# Designing a minibinder against a DUF4186 protein

The target is a DUF4186 domain-containing protein, and the sequence used here may represent just one domain of it. Its binding site spans helices and loops, mixing lysines and arginines with nonpolar side chains.

Target sequence: MTKDEWYKQLFERLDNSKFRSSFHLKQKDIDYINEKGLDTIRQHAKEFIAKREAPAYIANDGKQTPMRGHPVFIAQHATATCCRDCIRKWHKMQPGKELSQVQQEYLVDVIMTWIQKEMERN

Starting binder, a helical design of 73 residues: DIAEAFAVLSGYSEEEENRFFERAYELADALVDAIFNGEDTSEIREAVKKLSPDERKPFIAFYIVLYAEELNQ

Structure prediction before any mutation:
């Protein structure tokens, strides 16, 4: 399956999920993104994924991504990149091993794609 | 407790999430916003009363998480 086919199927599946499609950026999140710029937001996403999702073992898996406070956190819940169990279920990445750099870049790309789509709706 | 609230939410299947989480999350999120902005909550609280039992449990969990996160801002 090509990368483009995978992304299309992923975002269709996310759009068909009533729960995942219920997450939206609030105006304060949009203002923050516009103030900082998308390159900075991408850097924040890289740091959050590397620190909170990439490790092989996470003591409090399922509790590591807040539901407020940063646009990336909202995007993580919307794209099911918010914990290792969600990442396994939606992105087919095995738990119990540190995420590779390629896997981390993929998760960041999914997050930023969702954010870009939300910004275009406004 | 936040840890218990997250545990409740992670115990649901994808199908259960799609059936019960959308309205539960939306109402919990709106309620926390209204409380912290000092806005009227009466319409939101009436909608919460109409939640099914299957929606109410995740609503309570979302409310606990969202409220605690707002306090820690």
């Amino acid at each position: 399956m090509t990368k483009d086919e995978w992304y299309k199927q992923l975002f269709e599946r996310l759009d068909n999920s009533k729960f995942r499609s219920s997450f939206h950026l609030k105006q304060k999140d949009i203002d923050y993104i516009n103030e900082k710029g998308l390159d900075t937001i991408r850097q924040h996403a890289k740091e959050f994924i590397a620190k909170r999702e990439a490790p092989a073992y996470i003591a409090n898996d399922g509790k590591q991504t807040p539901m407020r406070g940063h646009p990336v956190f909202i995007a993580q819940h919307a794209t099911a990149t918010c914990c290792r169990d969600c990442i396994r279920k939606w992105h087919k990445m095995q738990p119990g091993k540190e995420l590779s750099q390629v896997q981390q870049e993929y998760l960041v790309d999914v997050i930023m794609t969702w954010i870009q789509k939300e910004m275009e709706r406004n | 407790d936040i840890a218990e609230a997250f545990a409740v939410l992670s115990g649901y299947s994808e199908e259960e999430e799609n059936r019960f989480f959308e309205r539960a999350y939306e109402l919990a999120d709106a309620l926390v916003d209204a409380i912290f902005n000092g806005e009227d909550t009466s319409e939101i609280r009436e909608a919460v009363k109409k939640l099914s039992p299957d929606e109410r449990k995740p609503f309570i969990a979302f409310y606990i998480v969202l409220y605690a996160e707002e306090l820690n801002q």

All structures and outcomes described here are model predictions, not experimental measurements. Each round mutates the binder and compares the result with the current lead, the best design up to that point.

## Round 1

Problem: What happens on mutating Glu70 to Tyr in the binder's helix 4?

Solution: The mutation is predicted to diminish binding sharply. Glu70 forms a salt bridge with the target's Arg68, and the tyrosine variant cannot be placed reliably on the target. Trading that charge for a bulky neutral ring is the likely cause. Glu70 stays.

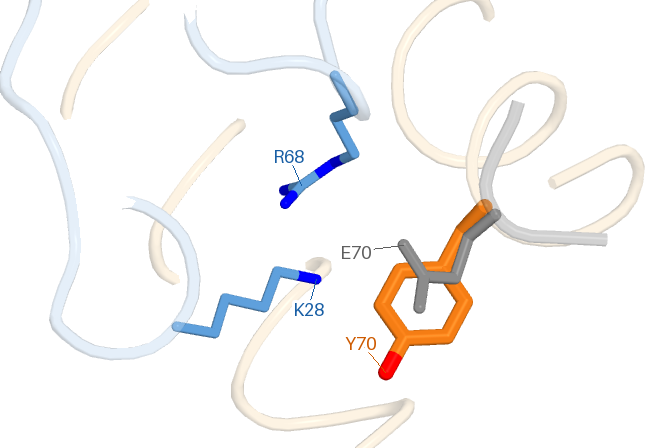
Glu70 to Tyr, with the old side chain in gray, the new one in orange and the target's Lys28 and Arg68 in blue. Only one of the repeated predictions is pictured each time, with dashes for its possible hydrogen bonds; only those that persist from model to model count as bonds in the text.

## Round 2

Problem: How does Asp33 to Glu, in helix 2, fare?

Solution: This variant is predicted to bind more weakly and is set aside. Asp33 pairs with the target's Lys26 and Arg68, whereas glutamate leaves the binding arrangement uncertain. The charge is unchanged, so these salt bridges probably depend on side-chain length.

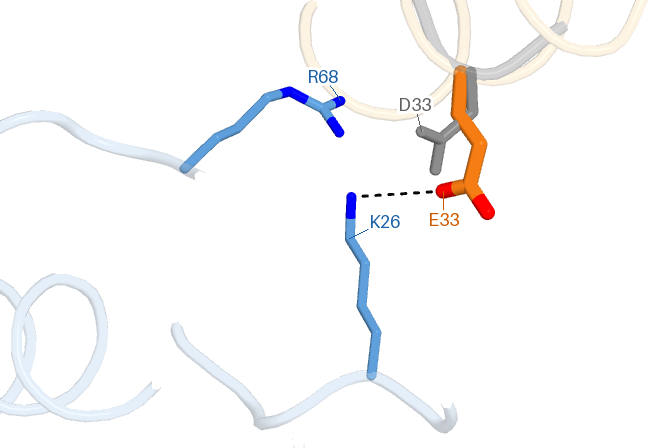
Asp33 to Glu beside the target's Lys26 and Arg68.

## Round 3

Problem: What is the effect of Tyr25 to Phe in helix 2?

Solution: The change is predicted to be damaging, so tyrosine remains. Tyr25 rests against the target's Phe19, Phe23 and Met67, and no dependable complex emerges with phenylalanine. Only the hydroxyl is removed, and the contacts do not explain its importance.

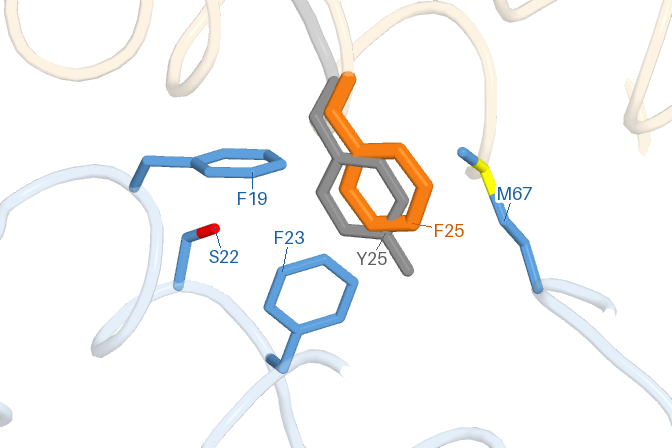
Tyr25 to Phe among the target's Phe19, Ser22, Phe23 and Met67.

## Round 4

Problem: What follows from Glu69 to Asp in helix 4?

Solution: The mutation is predicted to boost binding, and the variant becomes the current lead. Glu69 touches the target's Pro66 and Met67 and hydrogen-bonds to the backbone of Met67 and Arg68. Aspartate keeps the Pro66 contact and the Met67 bond.

Elsewhere, binder Tyr25 reaches target Ser22, and binder Glu70 pairs with target Lys28 and lies against Arg68, although binder Glu17 leaves target Phe19. The shorter acid may let the surrounding surfaces settle together.

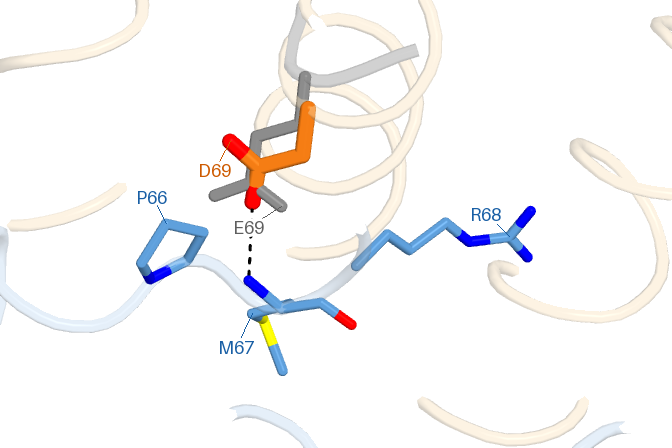
Glu69 to Asp with the target's Pro66, Met67 and Arg68.

## Round 5

Problem: What comes of combining Asp1 to Asn at the N-terminus, Ala3 to Glu in helix 1 and Glu22 to Thr in helix 2?

Solution: This design is predicted to bind far more tightly, and all three mutations carry forward. Position 1 makes no lasting contact in either form, while Glu3 adds a salt bridge to target Lys63. Thr22 keeps its predecessor's contact with target Lys18 and also meets Phe19, hydrogen-bonding to its backbone.

The binder's Tyr12 gains a backbone hydrogen bond with target Lys89, and its Glu17 and Asn18 gain contacts with target Phe19 and Lys18, respectively. This round alone cannot divide the credit.

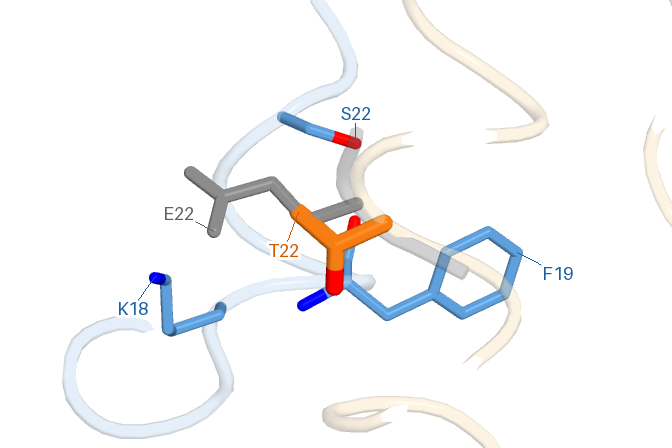
Glu22 to Thr near the target's Lys18, Phe19 and Ser22.

## Round 6

Problem: How does the complex respond to Glu26 to Arg in helix 2?

Solution: The charge reversal is predicted to be tolerated, with no clear gain, so the current lead stands. Glu26 touches target Ser22, while arginine finds no regular partner, and binder Thr22 loses its packing against target Phe19. Position 26 appears to contribute little.

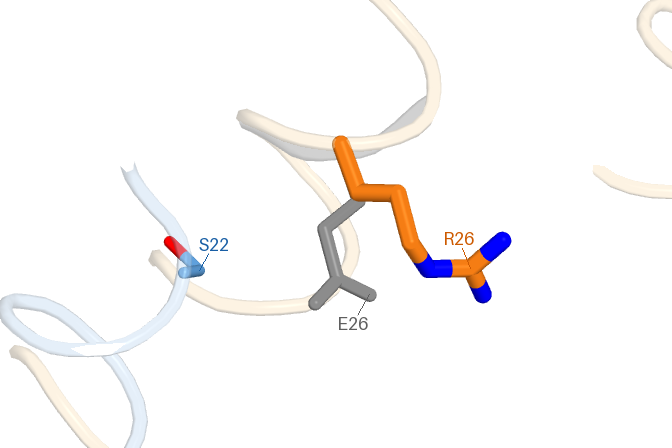
Glu26 to Arg next to the target's Ser22.

## Round 7

Problem: What does Asp69 to Tyr do in helix 4?

Solution: It is predicted to destabilize the complex severely and is dropped. In the current lead, Asp69 nestles against the target's Pro66 and Arg68 and bonds to the Met67 backbone. With tyrosine the binder has no reliable placement, perhaps because the ring crowds this loop.

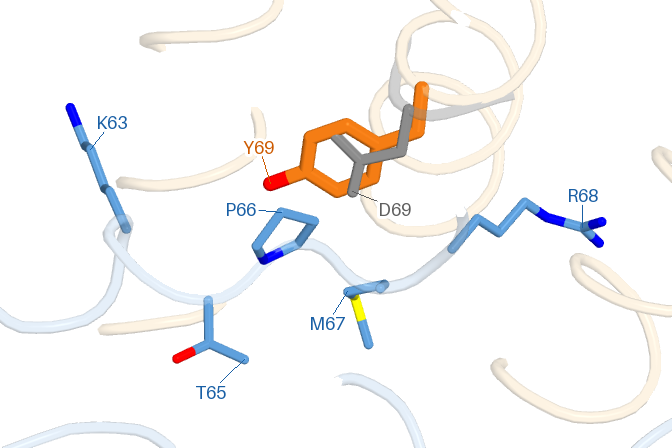
Asp69 to Tyr with the target's Lys63, Thr65, Pro66, Met67 and Arg68.

## Round 8

Problem: What about Asp69 to Glu at the same position?

Solution: Glutamate is predicted to diminish binding, so Asp69 stays. The longer acid regains packing with target Met67 and a bond to the Arg68 backbone. However, binder Tyr12, Tyr25 and Glu70 lose contacts with target Lys89, Ser22 and Arg68, respectively. As round 4 suggests, extra reach here seems to compromise the fit elsewhere.

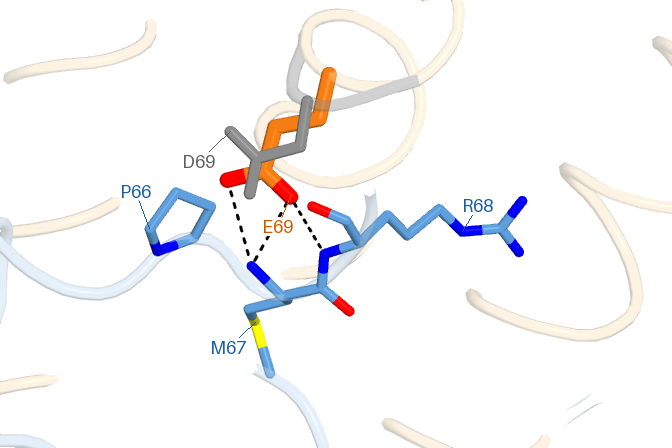
Asp69 to Glu alongside the target's Pro66, Met67 and Arg68.

## Round 9

Problem: How do Glu3 to Asp and Phe6 to Met in helix 1 fare together with Leu66 to Met in helix 4?

Solution: The combination is predicted to be damaging and is not kept. Each position retains its target partners: Lys63 for Asp3, Gly62 and Lys63 for Met6, and Met67 and Arg68 for Met66. Yet binder Tyr12, Thr22 and Tyr25 lose contacts with target Lys89, Phe19 and Ser22, respectively, suggesting a shift that cannot be traced to one mutation.

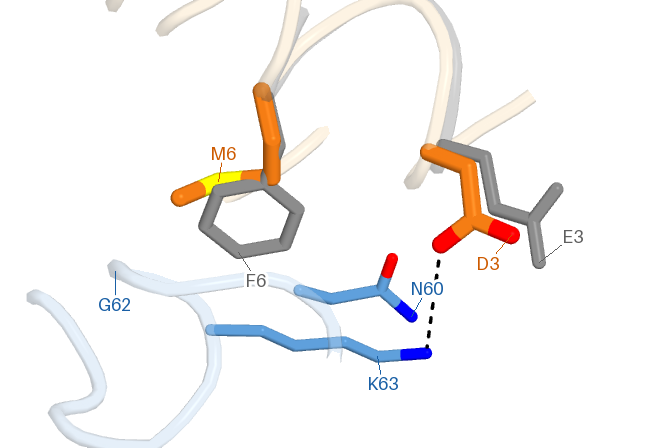
Phe6 to Met and Glu3 to Asp near the target's Asn60, Gly62 and Lys63.

## Round 10

Problem: What results from Phe6 to Glu, Thr22 to Ser and Leu66 to Met, across helices 1, 2 and 4?

Solution: The variant is predicted to bind more weakly, leaving the current lead in place. Glu6 gives up target Gly62 but forms a salt bridge with Lys63. Ser22 keeps target Lys18 and loses Phe19, while Met66 keeps target Met67 and loses Arg68. Other losses include the salt bridge from binder Glu17 to target Arg20. The individual effects cannot be separated here.

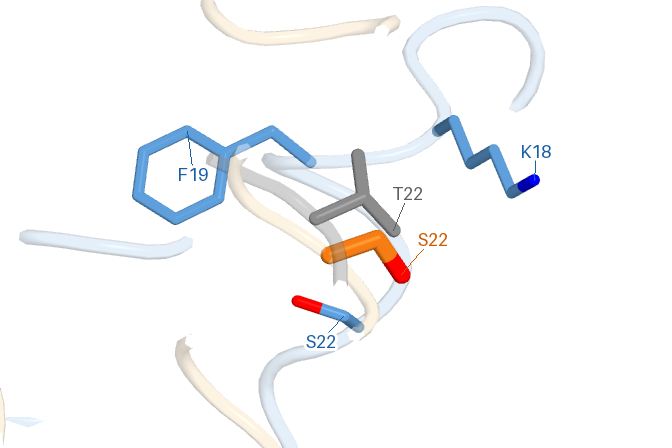
Thr22 to Ser with the target's Lys18, Phe19 and Ser22.

## Round 11

Problem: What happens with Phe6 to Ile in helix 1, Glu14 to Asp in helix 2 and Asp69 to Lys in helix 4?

Solution: Together they are predicted to be highly damaging, and none is retained. In the current lead, Phe6 touches target Gly62 and Lys63, Glu14 engages target Arg13 and Trp90, and Asp69 adjoins target Arg68. The variant yields no trustworthy complex. Repulsion between Lys69 and that arginine is plausible, though the other mutations may contribute.

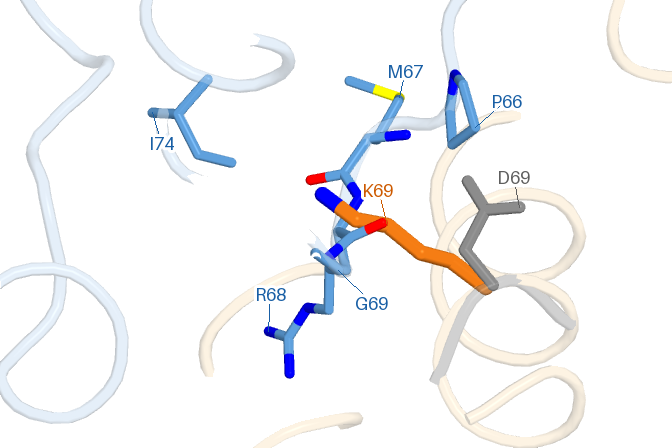
Asp69 to Lys, laid onto the earlier design's pose, with the target's Pro66, Met67, Arg68, Gly69 and Ile74.

## Round 12

Problem: What does Phe6 to Glu in helix 1 do alone?

Solution: It is predicted to leave binding about the same, and Phe6 stays. The ring contacts target Gly62 and Lys63, while glutamate lies against Lys63 and Gln64. An aromatic residue seems unnecessary here, which points toward Ser22, Met66 or a combined effect as the problem in round 10.

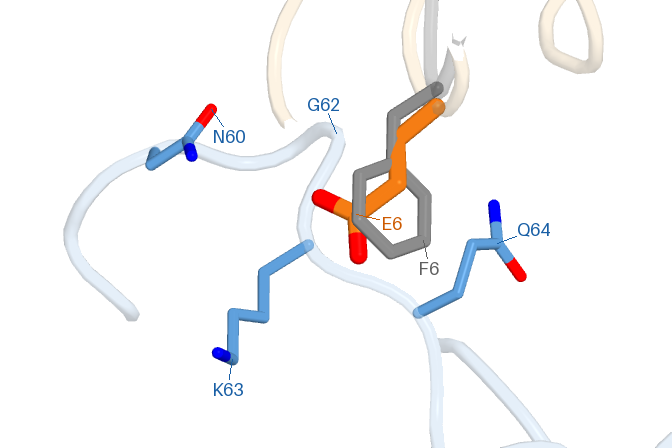
Phe6 to Glu beside the target's Asn60, Gly62, Lys63 and Gln64.

## Round 13

Problem: How does Asn18 to Ile in helix 2 affect the design?

Solution: Isoleucine is predicted to destabilize the complex greatly and is rejected. Asn18 hydrogen-bonds to target Ser17 and the backbone of Lys18 and Phe19. A hydrocarbon side chain cannot do this, and Ile18 makes no persistent contact. Binder Glu14 also loses target Arg13 and Trp90, so the asparagine probably anchors this stretch of helix.

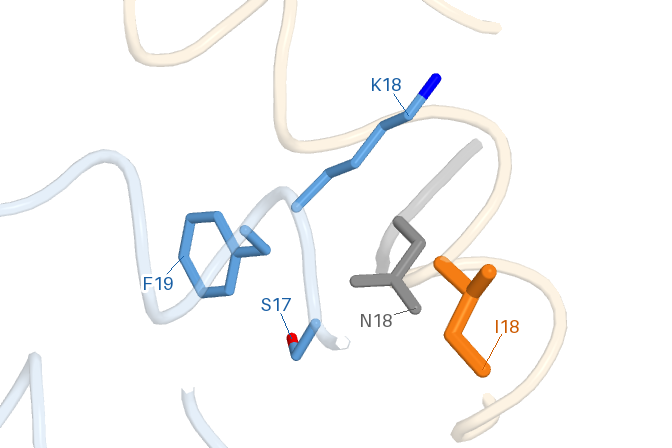
Asn18 to Ile with the target's Ser17, Lys18 and Phe19.

## Round 14

Problem: What is the result of Glu3 to Gln in helix 1?

Solution: The mutation is predicted to diminish binding, so Glu3 remains. The salt bridge to target Lys63 disappears, and glutamine only grazes Asn60. Binder Thr22 and Tyr25 also lose packing with target Phe19 and Met67, respectively. Since glutamine and glutamate are similar in size, the charge probably matters.

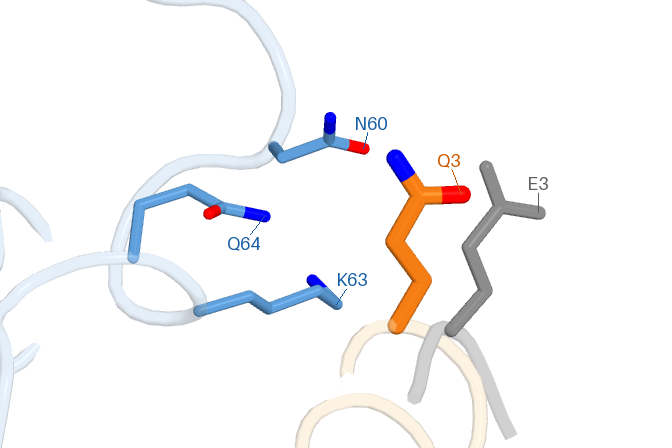
Glu3 to Gln near the target's Asn60, Lys63 and Gln64.

## Round 15

Problem: How does Val65 to Ile in helix 4 compare with the current lead?

Solution: It is predicted to be advantageous and carries forward. Both residues touch target Met67, and isoleucine's extra carbon may fill the space more snugly. Binder Phe6 shifts from target Gly62 to Gln64, binder Ser10 meets target Lys63, and binder Tyr25 leaves Met67, so a wider adjustment may also contribute.

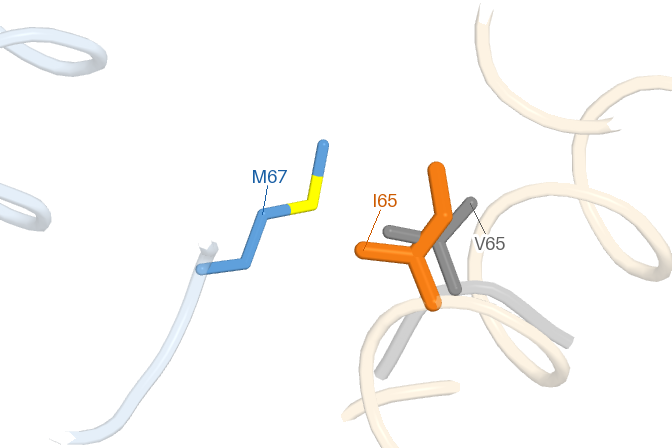
Val65 to Ile beside the target's Met67.

## Round 16

Problem: What follows from Thr22 to Val in helix 2?

Solution: The design is predicted to bind more weakly, and threonine is kept. Similarly shaped, valine still touches target Lys18 and Phe19 but lacks the hydrogen bond to the Phe19 backbone. Binder Glu17 also loses its salt bridge to target Arg20. Threonine's hydroxyl therefore appears to be useful.

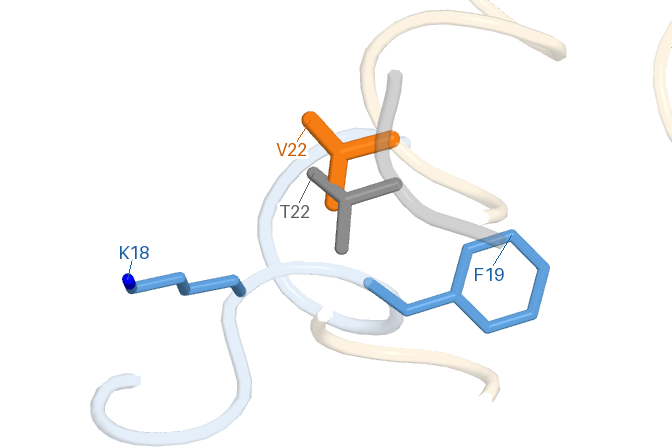
Thr22 to Val with the target's Lys18 and Phe19.

## Round 17

Problem: What does Thr22 to Asp do at that position?

Solution: Aspartate is predicted to diminish binding steeply and is discarded. It touches target Lys18 but loses both packing and hydrogen bonding with Phe19. The binder's neighboring Asn18 loses its own bond to that backbone. A charged group may be too costly to bury here, even near a lysine.

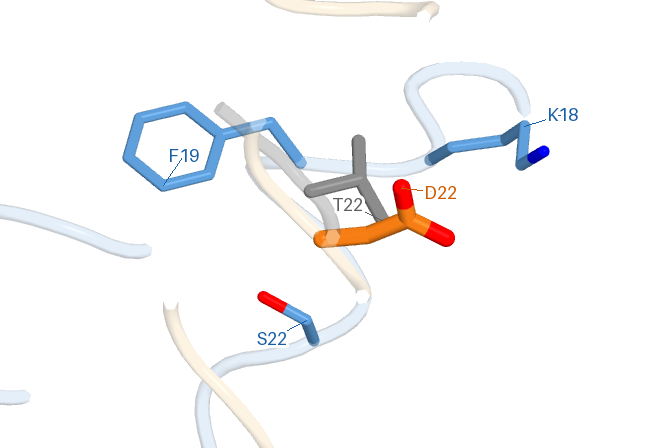
Thr22 to Asp among the target's Lys18, Phe19 and Ser22.

## Round 18

Problem: What comes of Ser10 to Trp in a loop, Asn18 to Thr in helix 2 and Ile65 to Tyr in helix 4?

Solution: The set is predicted to destabilize the complex severely, so the current lead is unchanged. Trp10 trades target Lys63 for Asp61 and Asp85, and Tyr65 still touches target Met67. Thr18 contacts target Lys18 but makes none of asparagine's hydrogen bonds. That loss echoes round 13, although either new ring could share the blame.

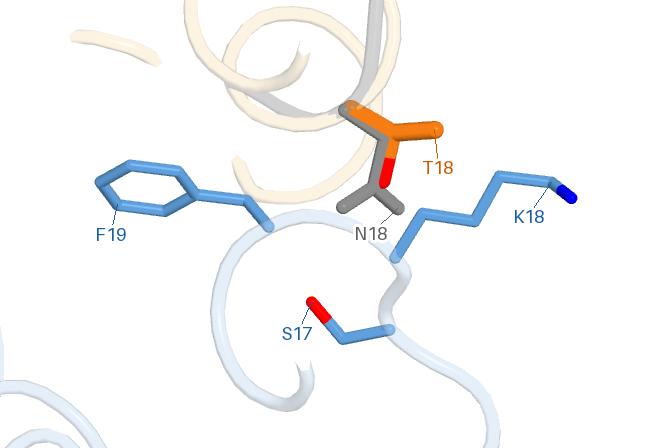
Asn18 to Thr near the target's Ser17, Lys18 and Phe19.

## What this target wants from a binder

The best design overall comes from round 15 and is predicted to bind far more tightly than the start, with a confidently modelled interface. It carries Asp1 to Asn, Ala3 to Glu, Glu22 to Thr, Val65 to Ile and Glu69 to Asp.

Final sequence: NIEEAFAVLSGYSEEEENRFFTRAYELADALVDAIFNGEDTSEIREAVKKLSPDERKPFIAFYIILYADELNQ

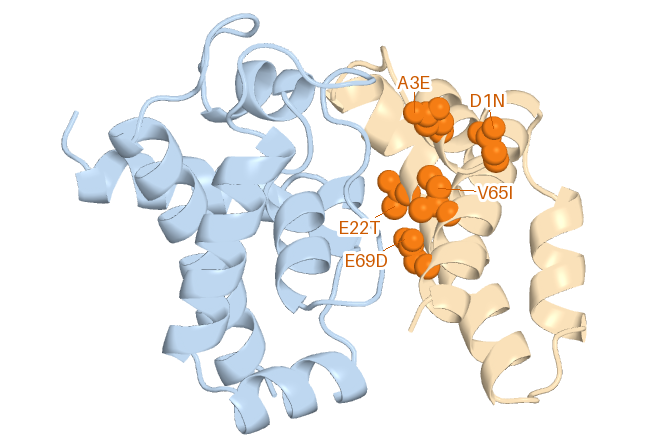
The final complex, with the target in pale blue, the binder in pale orange and side chains that differ from the start as orange spheres.

The predictions favor a nonpolar center on binder helices 2 and 4, where Phe21, Tyr25, Phe62, Ile65 and Leu66 cover the target's Phe19 and Met67. Tyrosine is preferred to phenylalanine at 25, and isoleucine to valine at 65. Beside this center, they favor compact polar side chains that hydrogen-bond to the target's backbone: Asn18, Thr22 and Asp69.

They also favor acids facing the target's positive charges. Binder Asp29, Asp33 and Glu70 surround target Arg68, while binder Glu14 and Glu17 pair with target Arg13 and Arg20. Glutamate is preferred to glutamine at binder position 3, although its salt bridge is not a steady feature of the final model.

Binder positions 6 and 26 appear more forgiving. The changes to avoid, by these predictions, are lengthening the acids at 33 or 69, placing tyrosine at 69 or 70, putting aspartate at 22, and replacing the hydrogen-bonding side chains at 18 or 22 with nonpolar ones.